# Substitutions in a minibinder against a thioesterase domain-containing protein

Our target was a thioesterase domain-containing protein from unclassified Actinomycetota.

Target sequence: MTASVTPLRLETARVALLRVDETTDERRAEVRVFLQWEGEDHVGVVAGDPAASGRAGLVAAATLRAVASLDDQDYRLVDTSTAQSGGATIALVVVEDPDGGRPLVGTTVIDEDNRQVAFAKASLDAVNRRLGHHG

Starting binder sequence: HEEEEESEEERRRKEKEKKFRRSLRRIIRQYVRQGVKAVDDEELEEEQIKSFMKYLEDLARDFYKGDEEKAKKVMKELKKDFKREFKKQQ

Here is the predicted structure of the unmutated complex.
């Protein structure tokens, strides 16, 4: 039991999602996710196939790269999907637990106002309780 | 004619600006490190860099509302910072 020896870390404010940008041409799409943590901005960038069907994964992966600079952890994206429930469309993101445990899962409701950022929000939801913990 | 309250407000403004400038430099470094490594095609690179620099421009213009000359000066500095970081990754 080493929990008693884990250094106390100051619990930080929740990460704020600032913006999700995309630049796409015939050869690639680039997604940039901007976060704010402890009053400072961070960005994660991913490039990939320009097909629209892959956008959710690019957004999620870019979000996890932005998070990596906060937590010194590689959060590997496992899957993105949508689900329908009670008339709501739900963004679902699954992330590999860096400690080998059960997958981390995040969700958010998709609506007209958040469609571009929904998978970034779901990605943050998946890793939220891991943010701010530093060795 | 300056009041003490204006001096304290000036101190807060300088501190906010310092943090803002530091954040901009961080996101430039992060972008160049992550984005440039993913792109070996110069044509694709130009359009994506333009989009990124537009974002920085919007941030600076918003932060320096009412002081367009300051925003322009900061944008010149950011472009130099970007080029310097870009050369480092070559």
């Amino acid at each position: 039991m080493t929990a008693s020896v884990t250094p106390l870390r100051l619990e930080t404010a929740r990460v704020a999602l600032l913006r999700v940008d995309e630049t796409t041409d015939e050869r690639r799409a680039e997604v940039r996710v901007f976060l704010q943590w402890e009053g400072e901005d961070h960005v994660g960038v991913v490039a990939g196939d320009p097909a629209a069907s892959g956008r959710a994964g690019l957004v999620a992966a870019a979000t996890l790269r932005a998070v990596a600079s906060l937590d010194d952890q590689d959060y590997r994206l496992v899957d993105t999907s949508t689900a329908q429930s009670g008339g709501a469309t739900i963004a679902l993101v699954v992330v590999e637990d860096p400690d080998g445990g059960r997958p981390l899962v995040g969700t958010t409701v998709i609506d007209e106002d958040n469609r571009q950022v929904a998978f970034a929000k779901a990605s943050l939801d998946a890793v939220n309780r891991r943010l701010g913990h530093h060795g | 004619h300056e009041e003490e309250e204006e001096s304290e407000e000036e101190r807060r403004r300088k501190e906010k600006e310092k943090k803002f400038r530091r954040s901009l430099r961080r996101i430039i470094r992060q972008y160049v490190r992550q984005g440039v490594k993913a792109v070996d095609d110069e044509e694709l690179e130009e359009e994506q860099i333009k989009s990124f620099m537009k974002y920085l421009e919007d941030l600076a213009r918003d932060f320096y509302k009412g002081d367009e000359e300051k925003a322009k000066k900061v944008m010149k500095e950011l472009k130099k910072d970007f080029k310097r970081e870009f050369k480092k990754q070559q």

Every structure and binding outcome here was computed rather than measured.

## Arg26Lys/Gln30Glu

Predicted binding with Arg26Lys/Gln30Glu worsened, so the starting design remained our parent, the best design so far. In its first helix, Arg26 had formed a salt bridge with target Glu40, while Gln30 hydrogen-bonded to target His42, Ser69 and the Val43 backbone. The mutant could not be placed reliably. Lysine keeps the charge but has less reach, and glutamate lacks glutamine's hydrogen-bond donor; either might have mattered.

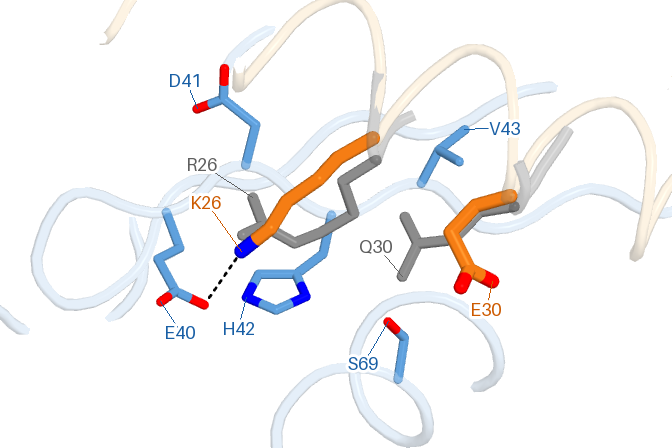
Arg26Lys/Gln30Glu near target Glu40, His42, Val43 and Ser69, with old side chains gray, new ones orange and target residues blue. Only one of the repeated predictions is pictured each time, with dashes for its possible hydrogen bonds; a bond that most other predictions lack is treated as absent in the text.

## Leu44Phe/Glu47Arg

Leu44Phe/Glu47Arg, in the binder's second helix, strongly favored binding in the model. Leu44 had made no lasting contact, whereas phenylalanine lay across target Thr23 to Asp25 and Arg28 to Glu30. Glu47 had faced the like charge of target Asp25, and arginine formed a salt bridge there. Added packing and relieved repulsion probably both helped, and this mutant became the parent.

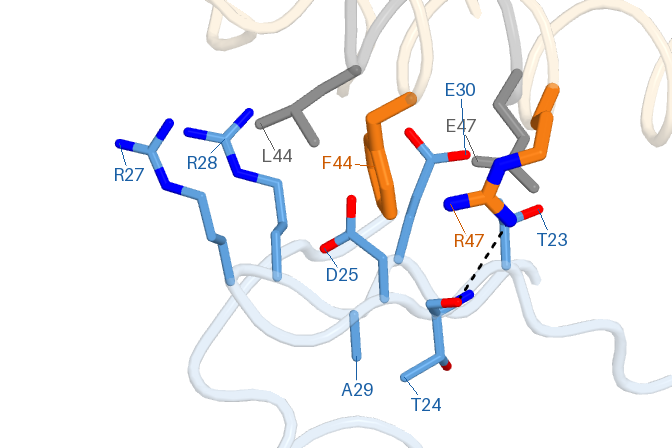
Leu44Phe/Glu47Arg beside target Thr23, Asp25, Arg28 and Glu30.

## Lys19Ser/Gln34His

Judged against that parent, Lys19Ser/Gln34His conferred greatly diminished predicted binding. In the first helix, Lys19 had rested on target Gly39, and Gln34 had hydrogen-bonded to the backbone of target Val43 and Val45. No dependable pose emerged. A rigid ring may reach those backbone groups poorly, though the shortened side chain at 19 could also be responsible.

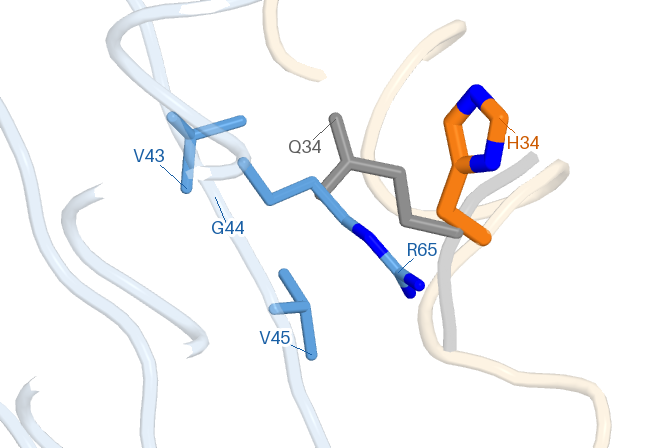
Gln34His beside target Val43, Gly44 and Val45.

## Lys19Asn/Ala38His

Modelled binding with Lys19Asn/Ala38His worsened. In the binder's loop, Ala38 had only grazed target Arg28, and histidine now hydrogen-bonded to it. But Asn19 lost lysine's contact with target Gly39, and binder Ile27 and Arg47 each gave up some packing. The new bond apparently did not compensate.

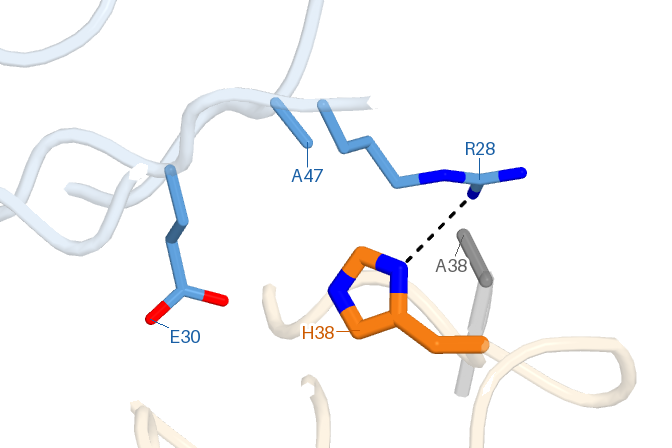
Ala38His near target Arg28 and Glu30, with the old binder laid onto the new pose.

## Gly35Leu/Asp41Glu

Gly35Leu/Asp41Glu, both in the binder's loop, strongly disfavored predicted binding. Gly35 had just brushed target Glu30 and Val45, and binder Asp41 had sat near target Asp25. The mutant's position was uncertain. Leucine may have strained a turn suited to glycine, while glutamate preserved the unfavorable charge.

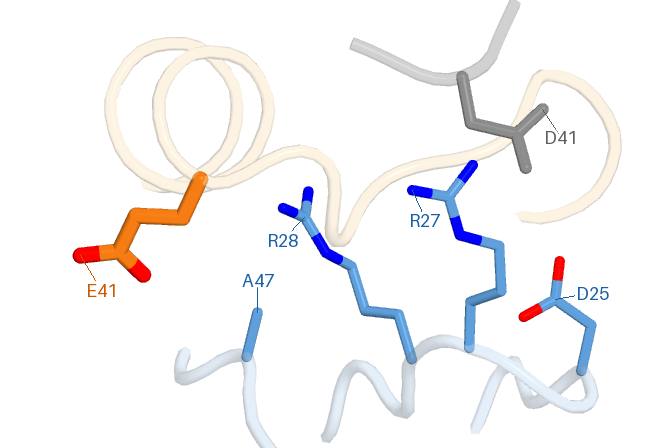
Asp41Glu near target Asp25, Arg27 and Arg28, with the mutant laid onto the parent's pose.

## Gln30His

Relative to the parent, Gln30His greatly weakened computed binding. Gln30 had hydrogen-bonded to target His42 and the Val43 backbone; histidine merely leaned on target Ser69. Neighboring binder residues Ile27 and Gln34 lost contacts too. This single substitution suggests that glutamine's flexible amide helped align the helix with the target strand.

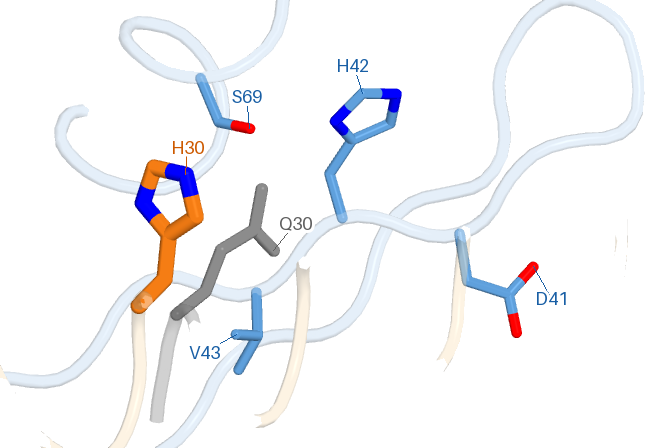
Gln30His near target His42, Val43 and Ser69.

## Gln34Tyr/Ala38Tyr

Predicted binding with Gln34Tyr/Ala38Tyr fell sharply. Gln34 had gripped the backbone of target Val43 and Val45, with Ala38 just reaching target Arg28. The model could not settle on a complex. Again a ring had replaced the amide at 34, although crowding at 38 was also possible.

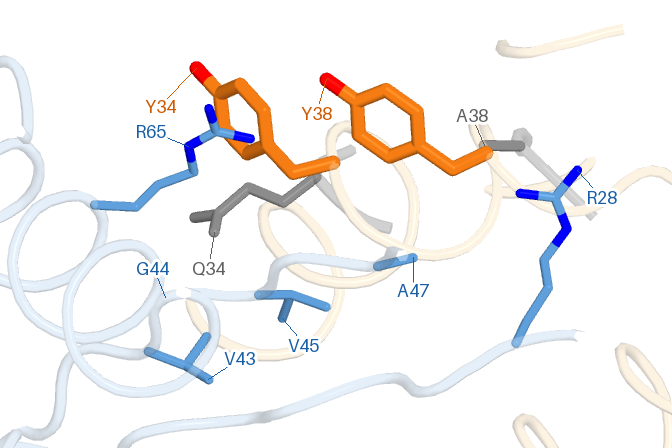
Gln34Tyr/Ala38Tyr near target Arg28, Val43 and Val45.

## Tyr31Arg/Leu59Ser

Tyr31Arg/Leu59Ser had a roughly neutral influence on modelled binding, and the parent stayed. Tyr31, in the first helix, had hydrogen-bonded to target Glu30 and packed against target Arg32 and Val45. Arginine formed a salt bridge with that glutamate but brought positive charge near Arg32, perhaps an even trade. Ser59 gave up leucine's marginal contact with target Asp41.

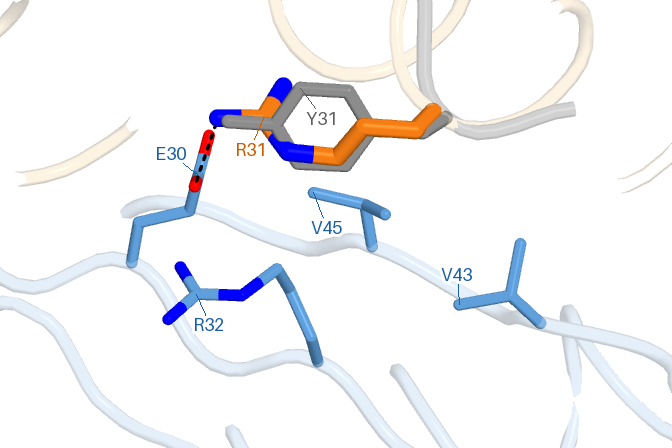
Tyr31Arg among target Glu30, Arg32 and Val45.

## Ser23Asp/Ile27Phe

Compared with the parent, Ser23Asp/Ile27Phe conferred much poorer predicted binding. In the first helix, Ser23 had hydrogen-bonded to the backbone of target Asp41, and Ile27 had nestled among target Phe34 and Asp41 to Val43. No trustworthy pose remained. Aspartate would add negative charge beside an acidic stretch, and phenylalanine might overfill the space.

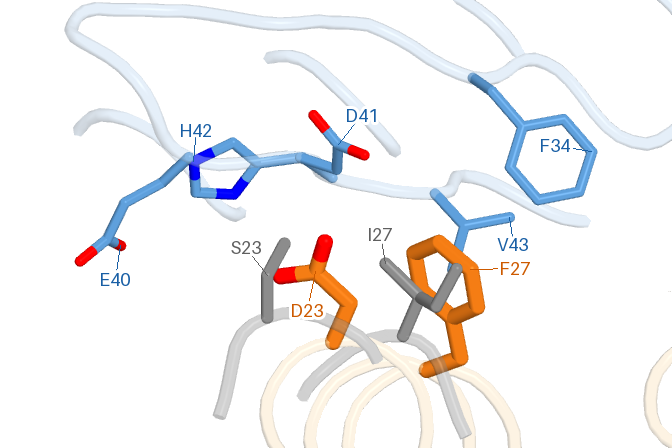
Ser23Asp/Ile27Phe near target Phe34, Glu40, Asp41 and Val43.

## Arg47His/Tyr55Leu

Computed binding with Arg47His/Tyr55Leu worsened greatly. Along the second helix, Arg47 had paired with target Asp25, and Tyr55 had lain against target Arg19 and Phe34. With no reliable complex to inspect, we could only suspect the loss of charge, of aromatic surface, or of both.

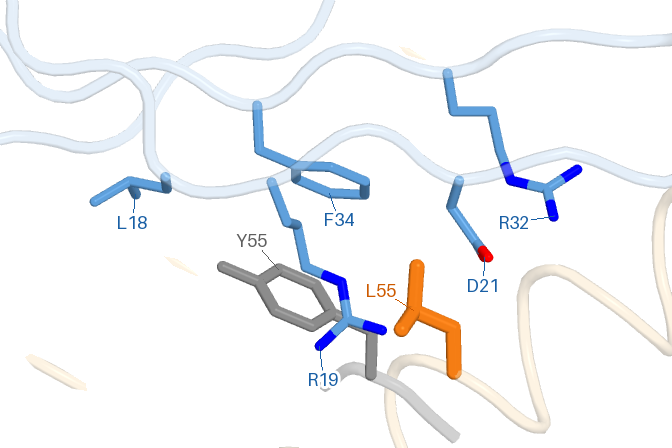
Tyr55Leu beside target Arg19 and Phe34.

## Gln30Tyr/Tyr55Phe

Gln30Tyr/Tyr55Phe strongly disfavored binding in the prediction, leaving the pose unresolved. It removed the amide that had bonded to target His42 and Val43, along with the hydroxyl of the ring lying on target Arg19 and Phe34. Given the Gln30His result, position 30 might suffice as an explanation, so we could not judge Phe55.

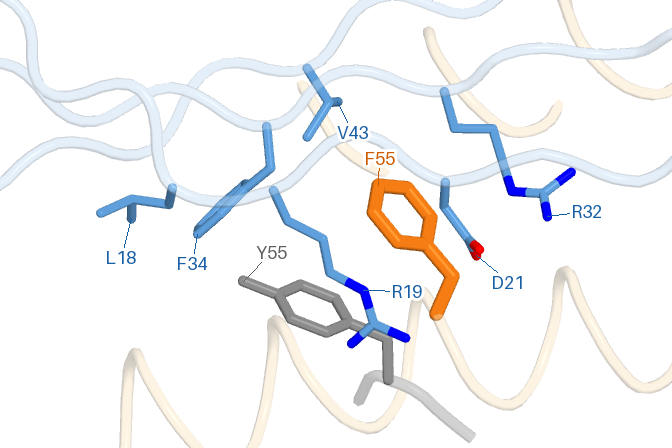
Tyr55Phe beside target Arg19, Arg32 and Phe34.

## His1Asn/Ser51His

Judged against the parent, His1Asn/Ser51His conferred improved predicted binding and was carried forward. Neither residue at the binder's N-terminus made steady target contact. In the second helix, Ser51 had hydrogen-bonded to target Arg32, whereas histidine both bonded to and packed against target Thr23. Binder Lys19 also gained contacts with target Glu38 and Glu40, while binder Arg47 lost its salt bridge. The fit at Thr23 was a plausible contributor, but was never tested alone.

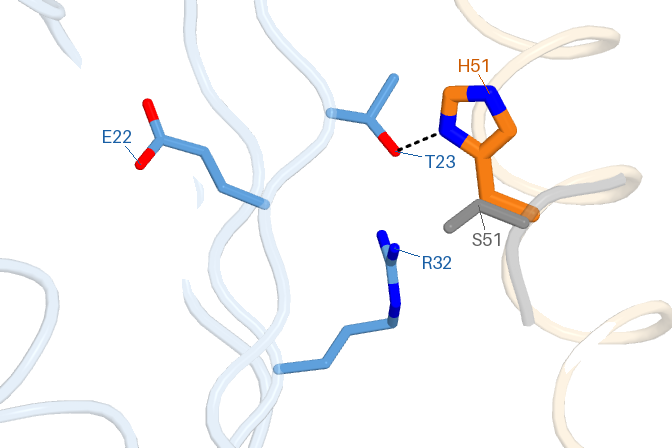
Ser51His near target Thr23 and Arg32.

## Gln48Ala

Predicted binding with Gln48Ala improved, making it the new parent. Gln48, in the second helix, had touched target Thr23 and hydrogen-bonded to target Glu30. Alanine kept only the Thr23 contact, while binder Gln30 regained a hydrogen bond to target His42. The contacts did not fully explain the gain; perhaps a small, helix-favoring residue let the surfaces settle together.

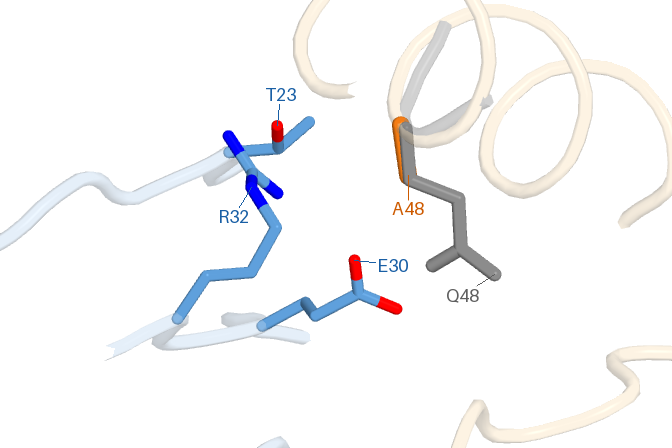
Gln48Ala near target Thr23 and Glu30.

## Ile27Leu/Ala38Val

Ile27Leu/Ala38Val had little influence on computed binding and was not kept. Leucine retained isoleucine's packing on target Asp41 to Val43 but lost target Phe34. Valine made fuller contact with target Arg28 than alanine had, while binder Lys19 lost its contacts. These changes may have offset one another.

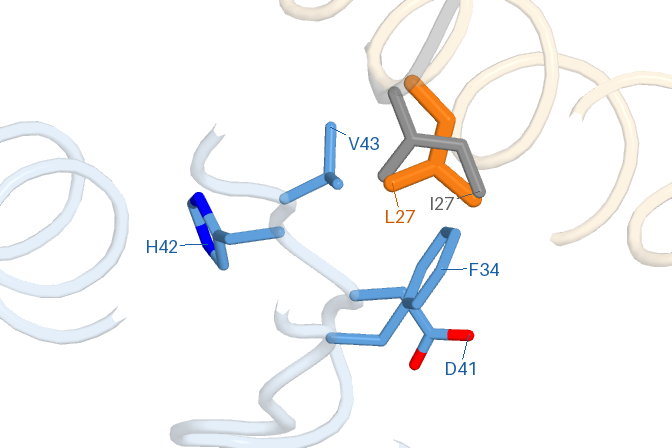
Ile27Leu among target Phe34, Asp41, His42 and Val43.

## Tyr31Phe

Against the same parent, Tyr31Phe conferred diminished predicted binding. Without its hydroxyl, the ring lost its hydrogen bond to target Glu30 and its packing on Glu30 and Val45, keeping only target Arg32. Binder Gln30 and Gln34 also lost hydrogen bonds. Since arginine had been tolerated here in a double mutant, a polar partner for that glutamate seemed to matter.

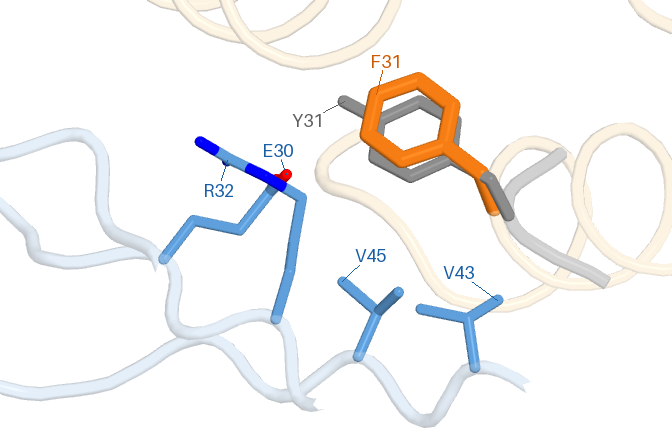
Tyr31Phe among target Glu30, Arg32 and Val45.

## Lys37Glu/Leu59Arg

Modelled binding with Lys37Glu/Leu59Arg held about level, so the parent stayed. Binder loop position 37 made no steady contact either way. Where Leu59 had scarcely reached target Asp41, arginine formed a salt bridge and also packed on target Leu18. Hydrogen bonds lost by binder Gln30 and Gln34 may have cancelled that benefit.

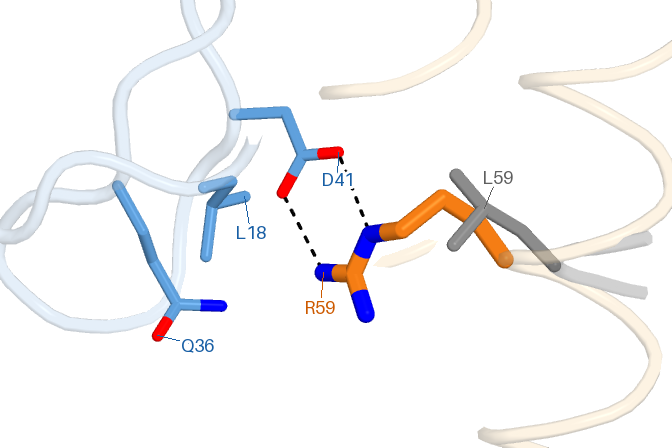
Leu59Arg near target Leu18 and Asp41.

## Ala38Val/Lys79Arg

Ala38Val/Lys79Arg was roughly neutral for predicted binding and was not adopted. Position 79, in the binder's third helix, stayed off the interface. Valine again turned a glancing contact with target Arg28 into packing, and binder Lys19 again let go, with no net gain.

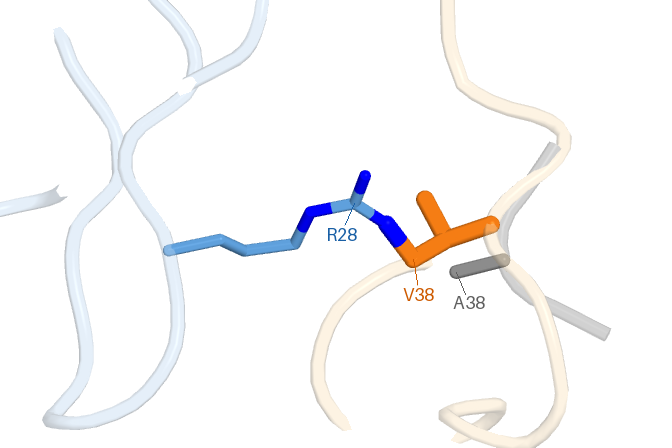
Ala38Val beside target Arg28.

## What the predictions favored

The best design carried His1Asn/Leu44Phe/Glu47Arg/Gln48Ala/Ser51His. It had a confidently modelled interface and far better predicted binding than the starting design.

Final binder sequence: NEEEEESEEERRRKEKEKKFRRSLRRIIRQYVRQGVKAVDDEEFEERAIKHFMKYLEDLARDFYKGDEEKAKKVMKELKKDFKREFKKQQ

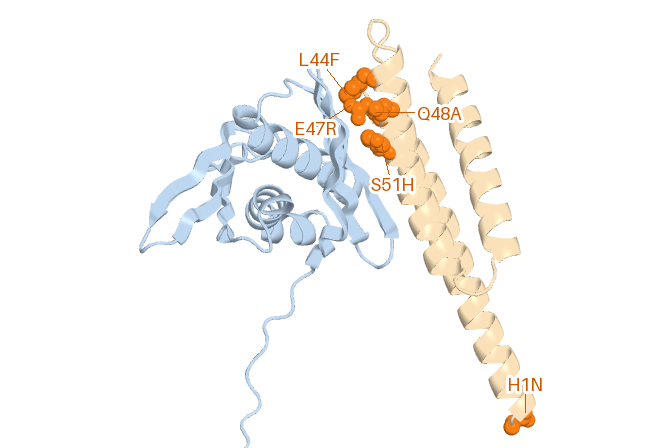
The final complex, with the target pale blue, the binder pale orange and side chains differing from the start as orange spheres.

On the binder's first helix, the predictions favored glutamines at 30 and 34 to hydrogen-bond with the target strand from His42 to Val45, and a polar-tipped residue such as Tyr31 for target Glu30. They also favored retaining Arg22 and Arg26 against target Glu40, a small Ser23 at the target Asp41 backbone, and an aliphatic residue at 27.

On the second helix, they favored aromatic Phe44, positively charged Arg47, small Ala48 and hydrogen-bonding His51 around target Thr23, with Phe52 and Tyr55 covering target Phe34. Of these, only Ala48 was introduced alone.

The predictions argued against replacing binder Gln30 or removing the Tyr31 hydroxyl. More tentatively, from paired substitutions, they disfavored rings at 27 or 34, bulk at 35, shorter residues at 19, and acidic side chains facing the target's Asp25 or Asp41.